The target is an ArnR1-like winged helix-turn-helix domain protein from the TACK group of archaea, possibly a single domain of it: MTKYRTRLQIIAEILEIVREGAKKTHIMYQANLSYKLLVKYLNEVLECGLVRVNKEDCYVVAPKGKKFLKRFNSYEERRDHVKDELKMVKEEKALLEQMYTNSRADTSQKAKFAKKSLDIR

The starting binder is a nanobody of 126 residues: DVQLVESGGGLVQAGGSLRLSCAASGFTFSRYAMYWGRQAPGKGREWVSGINGDGDRTAYASSVKGRFTISRDNAKNTLYLQMNNLKPEDTALYYCVKRNLYYALSPNLSDDNAYWGQGTQVTVSS

The predicted pose of the binder on its target:
Amino acid sequence: MTKYRTRLQIIAEILEIVREGAKKTHIMYQANLSYKLLVKYLNEVLECGLVRVNKEDCYVVAPKGKKFLKRFNSYEERRDHVKDELKMVKEEKALLEQMYTNSRADTSQKAKFAKKSLDIR
Amino acid sequence: DVQLVESGGGLVQAGGSLRLSCAASGFTFSRYAMYWGRQAPGKGREWVSGINGDGDRTAYASSVKGRFTISRDNAKNTLYLQMNNLKPEDTALYYCVKRNLYYALSPNLSDDNAYWGQGTQVTVSS
Repeated sequence: MTKYRTRLQIIAEILEIVREGAKKTHIMYQANLSYKLLVKYLNEVLECGLVRVNKEDCYVVAPKGKKFLKRFNSYEERRDHVKDELKMVKEEKALLEQMYTNSRADTSQKAKFAKKSLDIR
Repeated sequence: DVQLVESGGGLVQAGGSLRLSCAASGFTFSRYAMYWGRQAPGKGREWVSGINGDGDRTAYASSVKGRFTISRDNAKNTLYLQMNNLKPEDTALYYCVKRNLYYALSPNLSDDNAYWGQGTQVTVSS
């Protein structure tokens, strides 16, 4: 949610907002940033060459910033894929542990709990 | 892998209502903005409504504002579009779209990497 955005996501949102040019206040509102955080991130993206300031004092994405956005999209897709795979691995591990627990005897209590766990809604 | 499955379309008379759903999987749903688009027969794709990751910011095309309501349930990984007072010009294939950004309320001209669902048909008869 707003308090858990990654640094890269915040930077990418700023770059998207300034694609056609934007003033500080527009960036602050659209990216939902406090003034302090806005200034911090704007200084960082200017220093890294991701953004420049034009003659009208608008922040505009630089060519390096456009490349950053393209790589960010690839990064986010890979990140989500990895998290999905980790979720599947955790679910497979849980199933294996239930099978092992059920086969060791003393099954009345454990089998009832294990079936409830596998039937987690 | 990203999957978006729309449902809830159908045939409805003018003035009627429909609620569209989009079931999402393969990504952390609450991290991303979503929107609904539509494509009428013989026309290009049109942005309808967008919503940010936690659902507290929404935007609407002028043609649907006041009649359509976008919402999301992040616990169910589901995006919704409540459509009221439907008109024949709302007839279209409706599809949901995942963005890679959290606050993408405006149409994005660079949606090359956006994920699109297959769509659900809405037909509004006179």

The site is mostly helical. One target helix offers Q9, A12, E13, E16 and I17, with the loop residues R5 and R19 at either end. A second patch runs from Y29 to N32, and another helix presents F72, N73 and the acidic E76, E77 and D80. At the outset, the binder's CDR3 lies against the E13 helix and reaches the target's N32, N73 and E77, while CDR1 faces E76 and D80 and CDR2 meets Y29 and N32.

Both chains are numbered sequentially, so binder positions follow no antibody numbering scheme. All structures and binding effects here are computed, not measured. Each variant is built on and compared with the best design so far, the reference, and every replacement is in the binder.

## Variant 1: L101F and A104V

The binder is altered by L101F and A104V, and its predicted grip on the target tightens. In CDR3, F101 covers the same target residues as the leucine did, A12, E13 and E16, but with a broader face. A104 had no lasting contact, whereas V104 rests against the target's E13 and I17.

Glutamate has a nonpolar stem beneath its charge, so this acidic helix can plausibly accept more hydrophobic cover. Elsewhere, binder K98 gains a salt bridge to target D80 and binder R31 loses one to E76. The credit cannot be divided between the replacements, and both pass into the new reference.

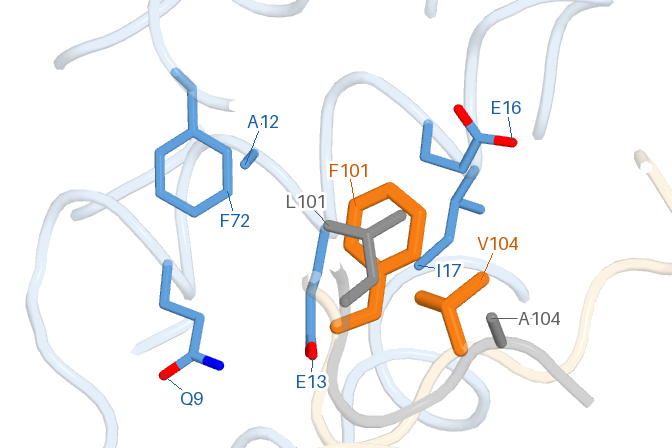
L101F and A104V beside target A12, E13, E16 and I17, with old side chains gray, new ones orange and target residues blue. Dashes in these pictures mark polar contacts in a single prediction; only those that persist from model to model count as bonds in the text.

## Variant 2: D54E and N100G

D54E with N100G appears severely detrimental to predicted binding. The variant cannot be placed reliably on the target. In the reference, D54 in CDR2 has no persistent partner, while N100 in CDR3 hydrogen-bonds to the target's N73 and leans on E76. Glycine removes that side chain and frees the backbone, making it the likelier culprit, though it is not tested alone. Neither replacement is kept.

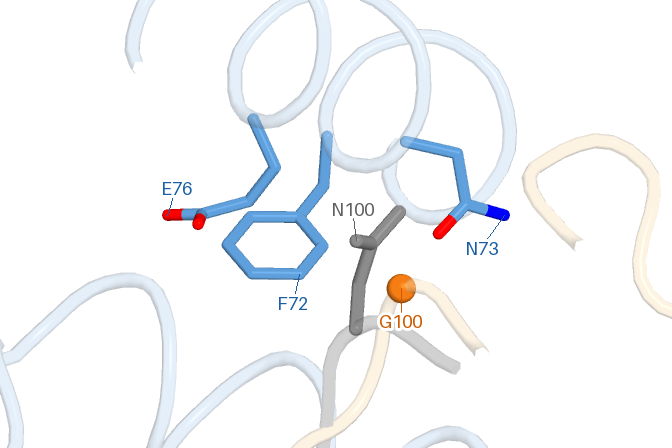
N100G laid onto the reference pose, near target F72, N73 and E76.

## Variant 3: N100R and S106N

In the N100R, S106N mutant, modelled target binding is greatly diminished. Again no dependable complex emerges. Arginine might seem suited to the target's nearby E76 and E77, but its long, charged side chain may be unable to reproduce the asparagine's hydrogen bond to N73. S106, also in CDR3, only grazes the target's E16, so its contacts offer little explanation. The reference stands.

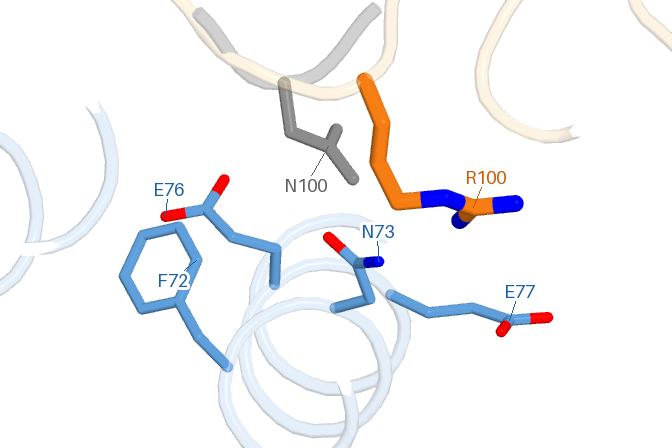
N100R with target F72, N73, E76 and E77.

## Variant 4: R57P and N108D

Introducing R57P and N108D greatly loosens the predicted grip. The binding geometry becomes uncertain. R57 in CDR2 normally hydrogen-bonds to the target backbone at Y29 and Q30 and lies against N32. Proline cannot donate those bonds and may distort the binder's backbone. In CDR3, N108 only brushes the target's E16 and R19, but aspartate could bring a negative charge close to that glutamate. Either change could be responsible, and both are dropped.

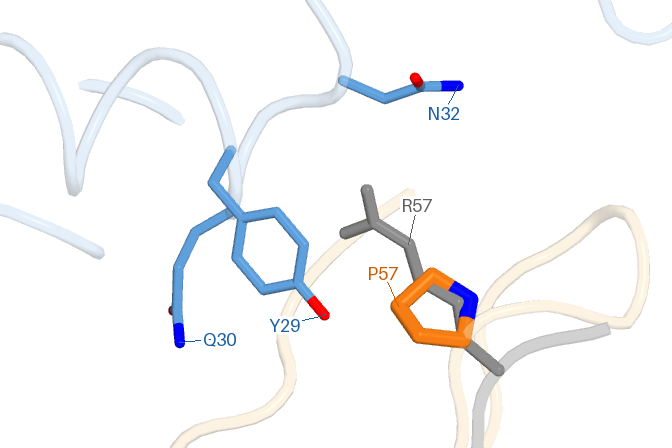
R57P with target Y29, Q30 and N32.

## Variant 5: R57F and F101L

R57F with F101L looks strongly detrimental in the prediction. No credible arrangement of the two chains is found. F101L restores the starting leucine against the target's A12, E13 and E16, and the starting design did dock with it. Suspicion therefore falls mainly on position 57, where phenylalanine offers bulk but no side-chain donor for the backbone of target Y29 and Q30. The reference is unchanged.

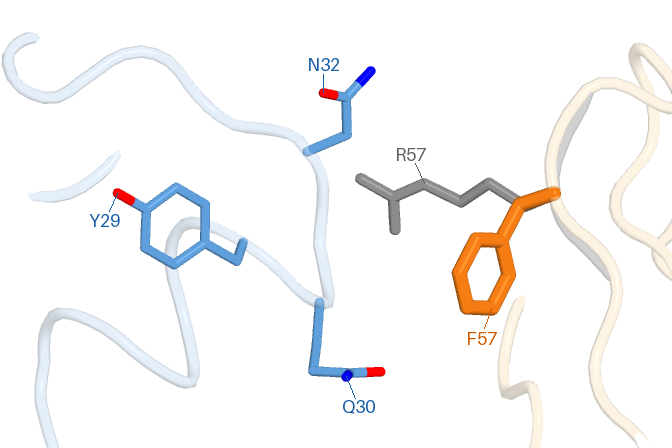
R57F overlaid on the reference pose, beside target Y29, Q30 and N32.

## Variant 6: R57W and V104K

With R57W and V104K, computed binding is sharply reduced. The complex is again unresolved. Tryptophan has a donor, but on a rigid ring that probably cannot mimic the arginine's reach to the target backbone. Lysine at 104 could in principle pair with the target's E13, yet it replaces a compact nonpolar contact with E13 and I17. Neither is retained. The failures at position 57 together suggest that arginine matters, although each involves a second replacement.

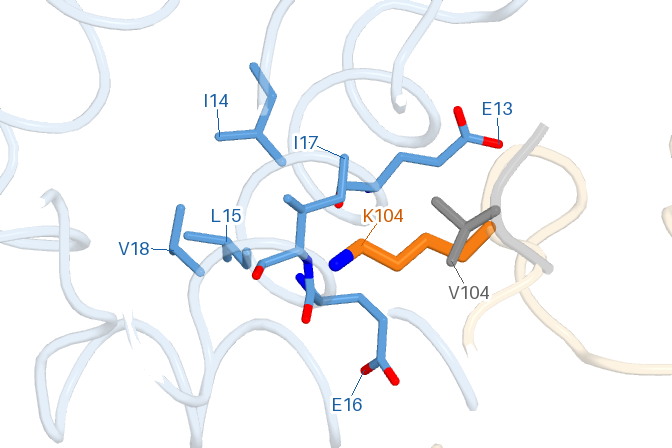
V104K placed on the reference pose, with target E13, E16 and I17 among the residues drawn.

## Variant 7: Y102N and Y103T

Y102N and Y103T together weaken the modelled grip drastically. The binder has no well-defined position on the target. In the reference, both CDR3 tyrosines lie against the target's R5 and hydrogen-bond to E13 through their backbone, and Y103 also packs against and hydrogen-bonds to target N32. Smaller residues could still make the backbone bonds, so I suspect the loss of the rings, which cover the arginine and may hold the loop in shape. Both tyrosines stay.

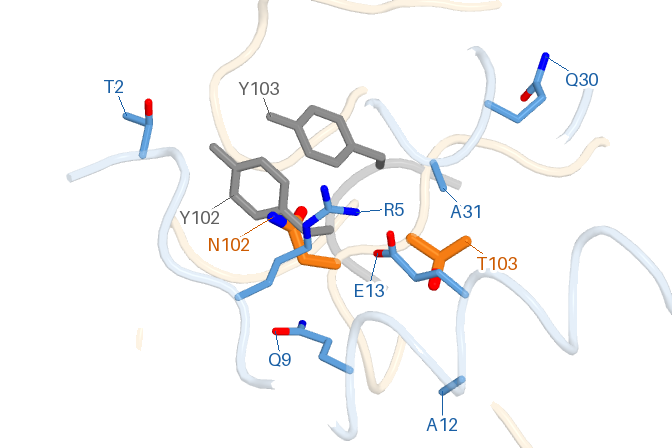
Y102N and Y103T superposed on the reference pose, near target R5, E13 and A31.

## Variant 8: F101V and Y115N

F101V with Y115N appears detrimental to computed binding. Here a complex is still modelled. V101 keeps contact with the target's E13 and E16 but no longer reaches A12. At the end of CDR3, Y115 packed against and hydrogen-bonded to target E77, which N115 scarcely meets. The salt bridge from binder K98 to target D80 also goes. Both side chains shrink and cover less of the target, a plausible cause of the decline. The reference stands.

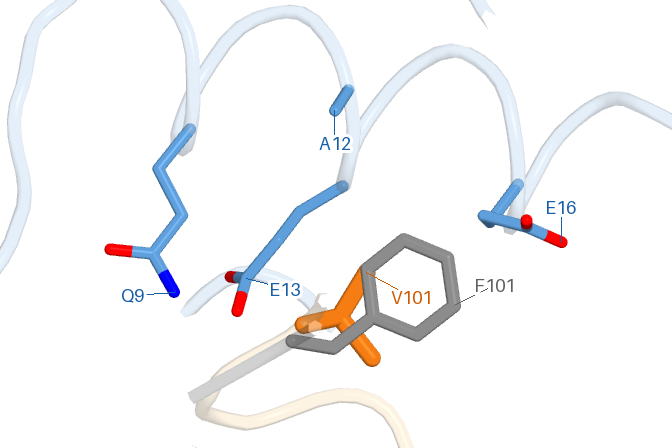
F101V against target Q9, A12, E13 and E16.

## Variant 9: Y103F and D111I

The Y103F, D111I mutant shows enhanced predicted binding. F103 gives up the hydroxyl's bond to target N32 but keeps the packing on R5 and N32 and the backbone bond to E13, and it also touches target A31. The hydroxyl therefore seems dispensable.

D111 in CDR3 formed a salt bridge with the target's R19 but sat near the like charge of E16. I111 makes only glancing contact with either, while binder P107 now packs on E16 and the N108 backbone hydrogen-bonds to it. Removing the repulsion may let the loop settle, although neither replacement is isolated. Both enter the reference.

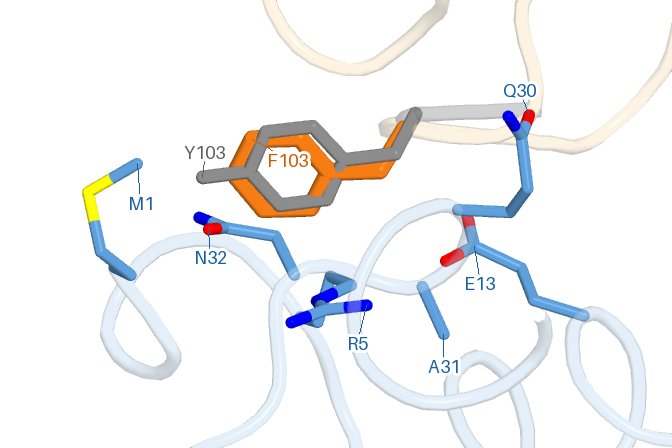
Y103F among target R5, E13, A31 and N32.

## Variant 10: N100Y and F101Y

The binder takes N100Y and F101Y, and its expected grip is much weakened. No trustworthy complex results. By now N100 contacts the target's F72 and E76, hydrogen-bonds to N73, and bonds to Q9 through its backbone. F101 lies against the target's A12, E13, E16 and L69. Tyrosine at 100 may disturb the first set of contacts, while a hydroxyl at 101 may be buried without a partner. Both replacements are discarded.

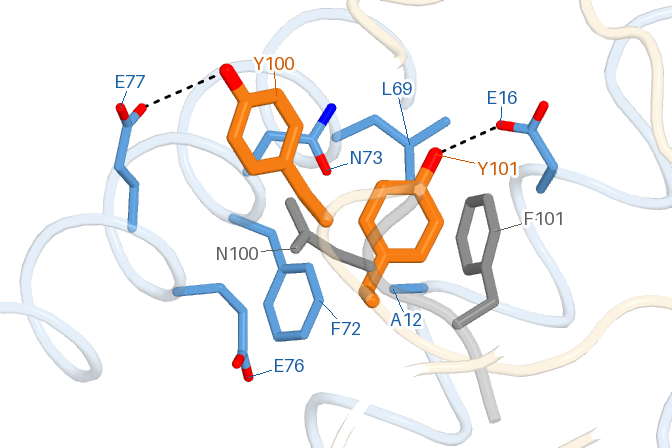
N100Y and F101Y with target A12, E16, L69, F72, N73 and E76.

## Variant 11: F27I and Y115T

F27I with Y115T appears largely inconsequential for predicted binding. In CDR1, I27 packs on the target's D80, which F27 only skimmed. T115 loses the tyrosine's contacts with target E77, and the backbone bond from binder N100 to target Q9 disappears. Gains and losses may cancel, but Y115 looks expendable, which hints that F101V was the costlier part of variant 8. The reference is retained.

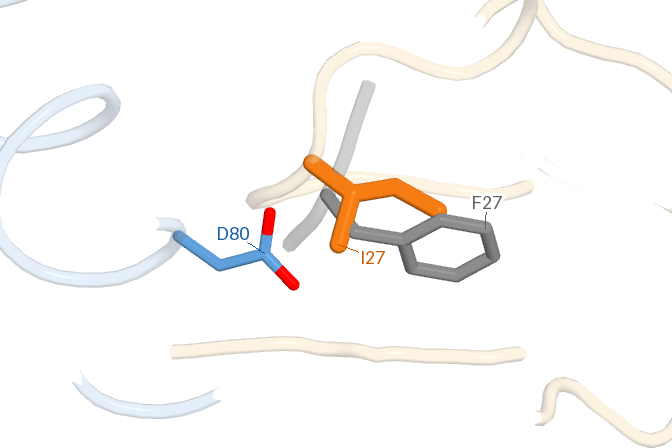
F27I beside target D80.

## Variant 12: Y32L and N108S

In the Y32L, N108S mutant, modelled binding is roughly preserved. The binder's Y32 in CDR1 hydrogen-bonded to target E76 and D80, whereas leucine makes no lasting contact. S108 keeps the bond to target E16, as one would expect of a backbone interaction. New contacts from binder Y102 to target Q9 and from the V104 backbone to E13 may compensate for the lost tyrosine. Neither replacement is carried forward.

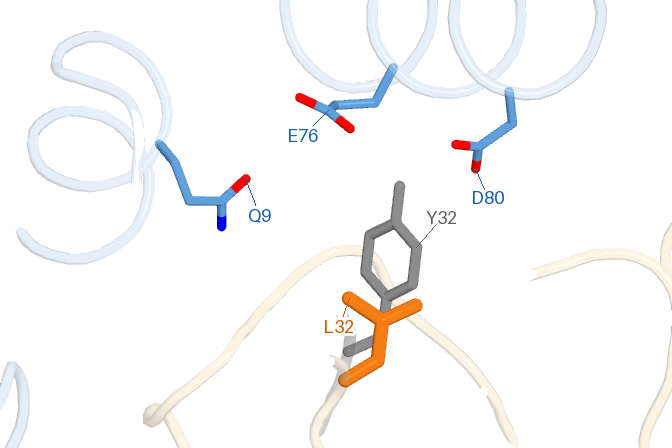
Y32L with target Q9, E76 and D80.

## Variant 13: N113G and Y115R

N113G and Y115R strengthen the binder's predicted hold. N113 in CDR3 rested on the target's N73, and glycine leaves only faint contact with N73 and E77. R115 exchanges the tyrosine's hydrogen bond and packing for a salt bridge with E77. Binder T28 also gains backbone and side-chain hydrogen bonds to target D80. A positive charge suits this acidic helix, though the glycine may contribute by letting the loop adjust. This variant becomes the reference.

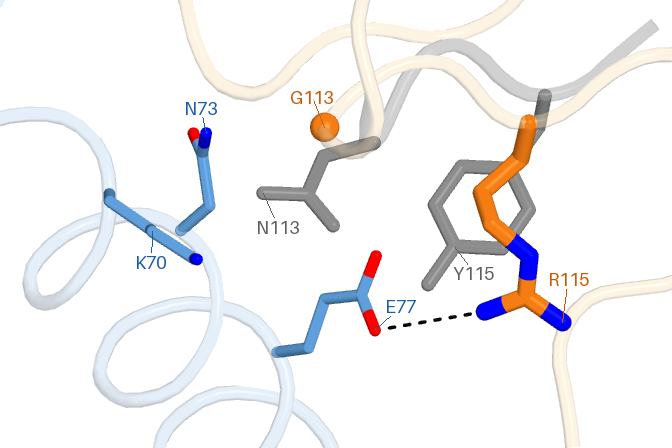
N113G and Y115R facing target K70, N73 and E77.

## Variant 14: N100W and F103Y

N100W with F103Y seems to make little difference to computed binding. W100 loses the hydrogen bond to target N73 but keeps the backbone bond to Q9 and spreads over F72, N73, E76, E77 and D80. Y103 recovers its hydrogen bond to target N32, while binder T28 loses its bonds to D80.

Position 100 can thus hold a large residue, and broad packing may offset the missing polar bond. The contacts do not explain why tryptophan is tolerated when the tyrosine variant fared so poorly, though the accompanying changes differ. The reference stays.

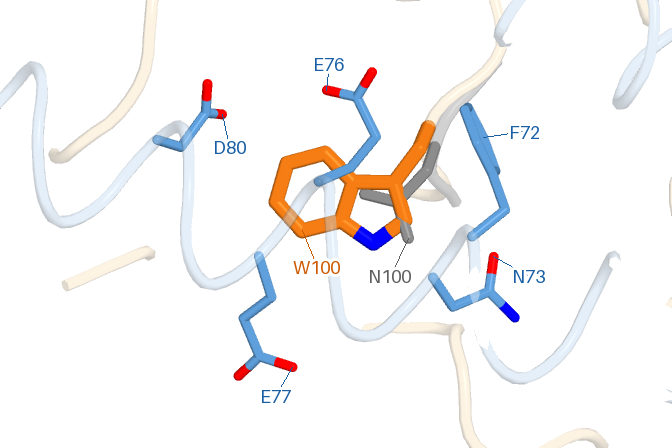
N100W with target F72, N73, E76, E77 and D80.

## Variant 15: T28R and N100M

For the T28R, N100M mutant, predicted binding is greatly diminished. In CDR1, R28 trades the threonine's hydrogen bonds to target D80 for a salt bridge, but approaches the positive R79 and K83. M100 touches the target's F72 and N73, with neither the asparagine's hydrogen bonds nor the tryptophan's broad coverage. Binder P107 and N108 also lose their contacts with target E16. Repulsion and a less secure CDR3 could both contribute, and neither replacement is kept.

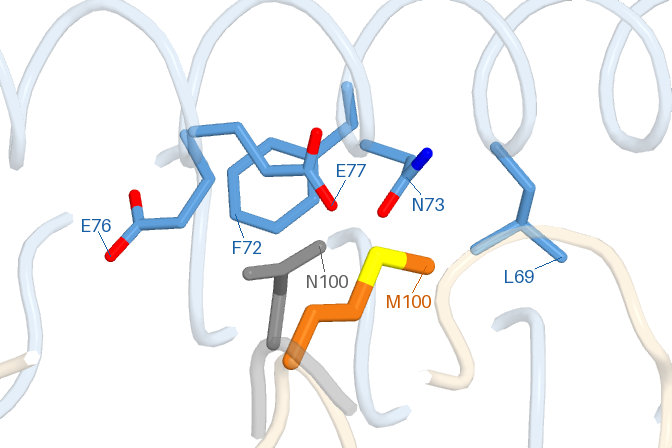
N100M near target L69, F72, N73, E76 and E77.

## The resulting design

The best design is variant 13, carrying L101F, Y103F, A104V, D111I, N113G and Y115R. It has a confidently modelled interface and is predicted to bind far better than the start: DVQLVESGGGLVQAGGSLRLSCAASGFTFSRYAMYWGRQAPGKGREWVSGINGDGDRTAYASSVKGRFTISRDNAKNTLYLQMNNLKPEDTALYYCVKRNFYFVLSPNLSIDGARWGQGTQVTVSS

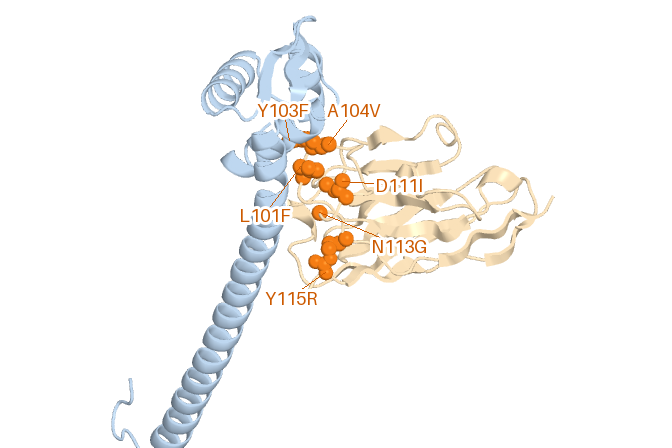
The whole final complex, with the target pale blue, the binder pale orange and side chains differing from the start as orange spheres.

## What the target wants

The predictions favor an interface carried by CDR3. That means phenylalanine at binder position 101 over the target's A12, E13 and E16, aromatic rings at 102 and 103 against R5, and a small hydrophobic residue at 104 beside I17. The backbone at 102 and 103 bonds to target E13, and that at 108 to E16. Position 100 suits asparagine, bonded to target N73, with tryptophan a tolerated alternative.

Around this core, the models favor arginine at 57 for the target backbone near Y29, arginine at 115 for E77 (tested alongside glycine at 113), and threonine at 28 for D80. Binder positions 27 and 32 appear more forgiving.

Since all replacements came in pairs, the cautions are inferences. The predictions argue against shrinking the rings at 101 to 103, replacing R57, or putting glycine, arginine, tyrosine or methionine at 100. They also disfavor acidic side chains near the target's E16 and added positive charge near its R79 and K83, even where a salt bridge is available next door.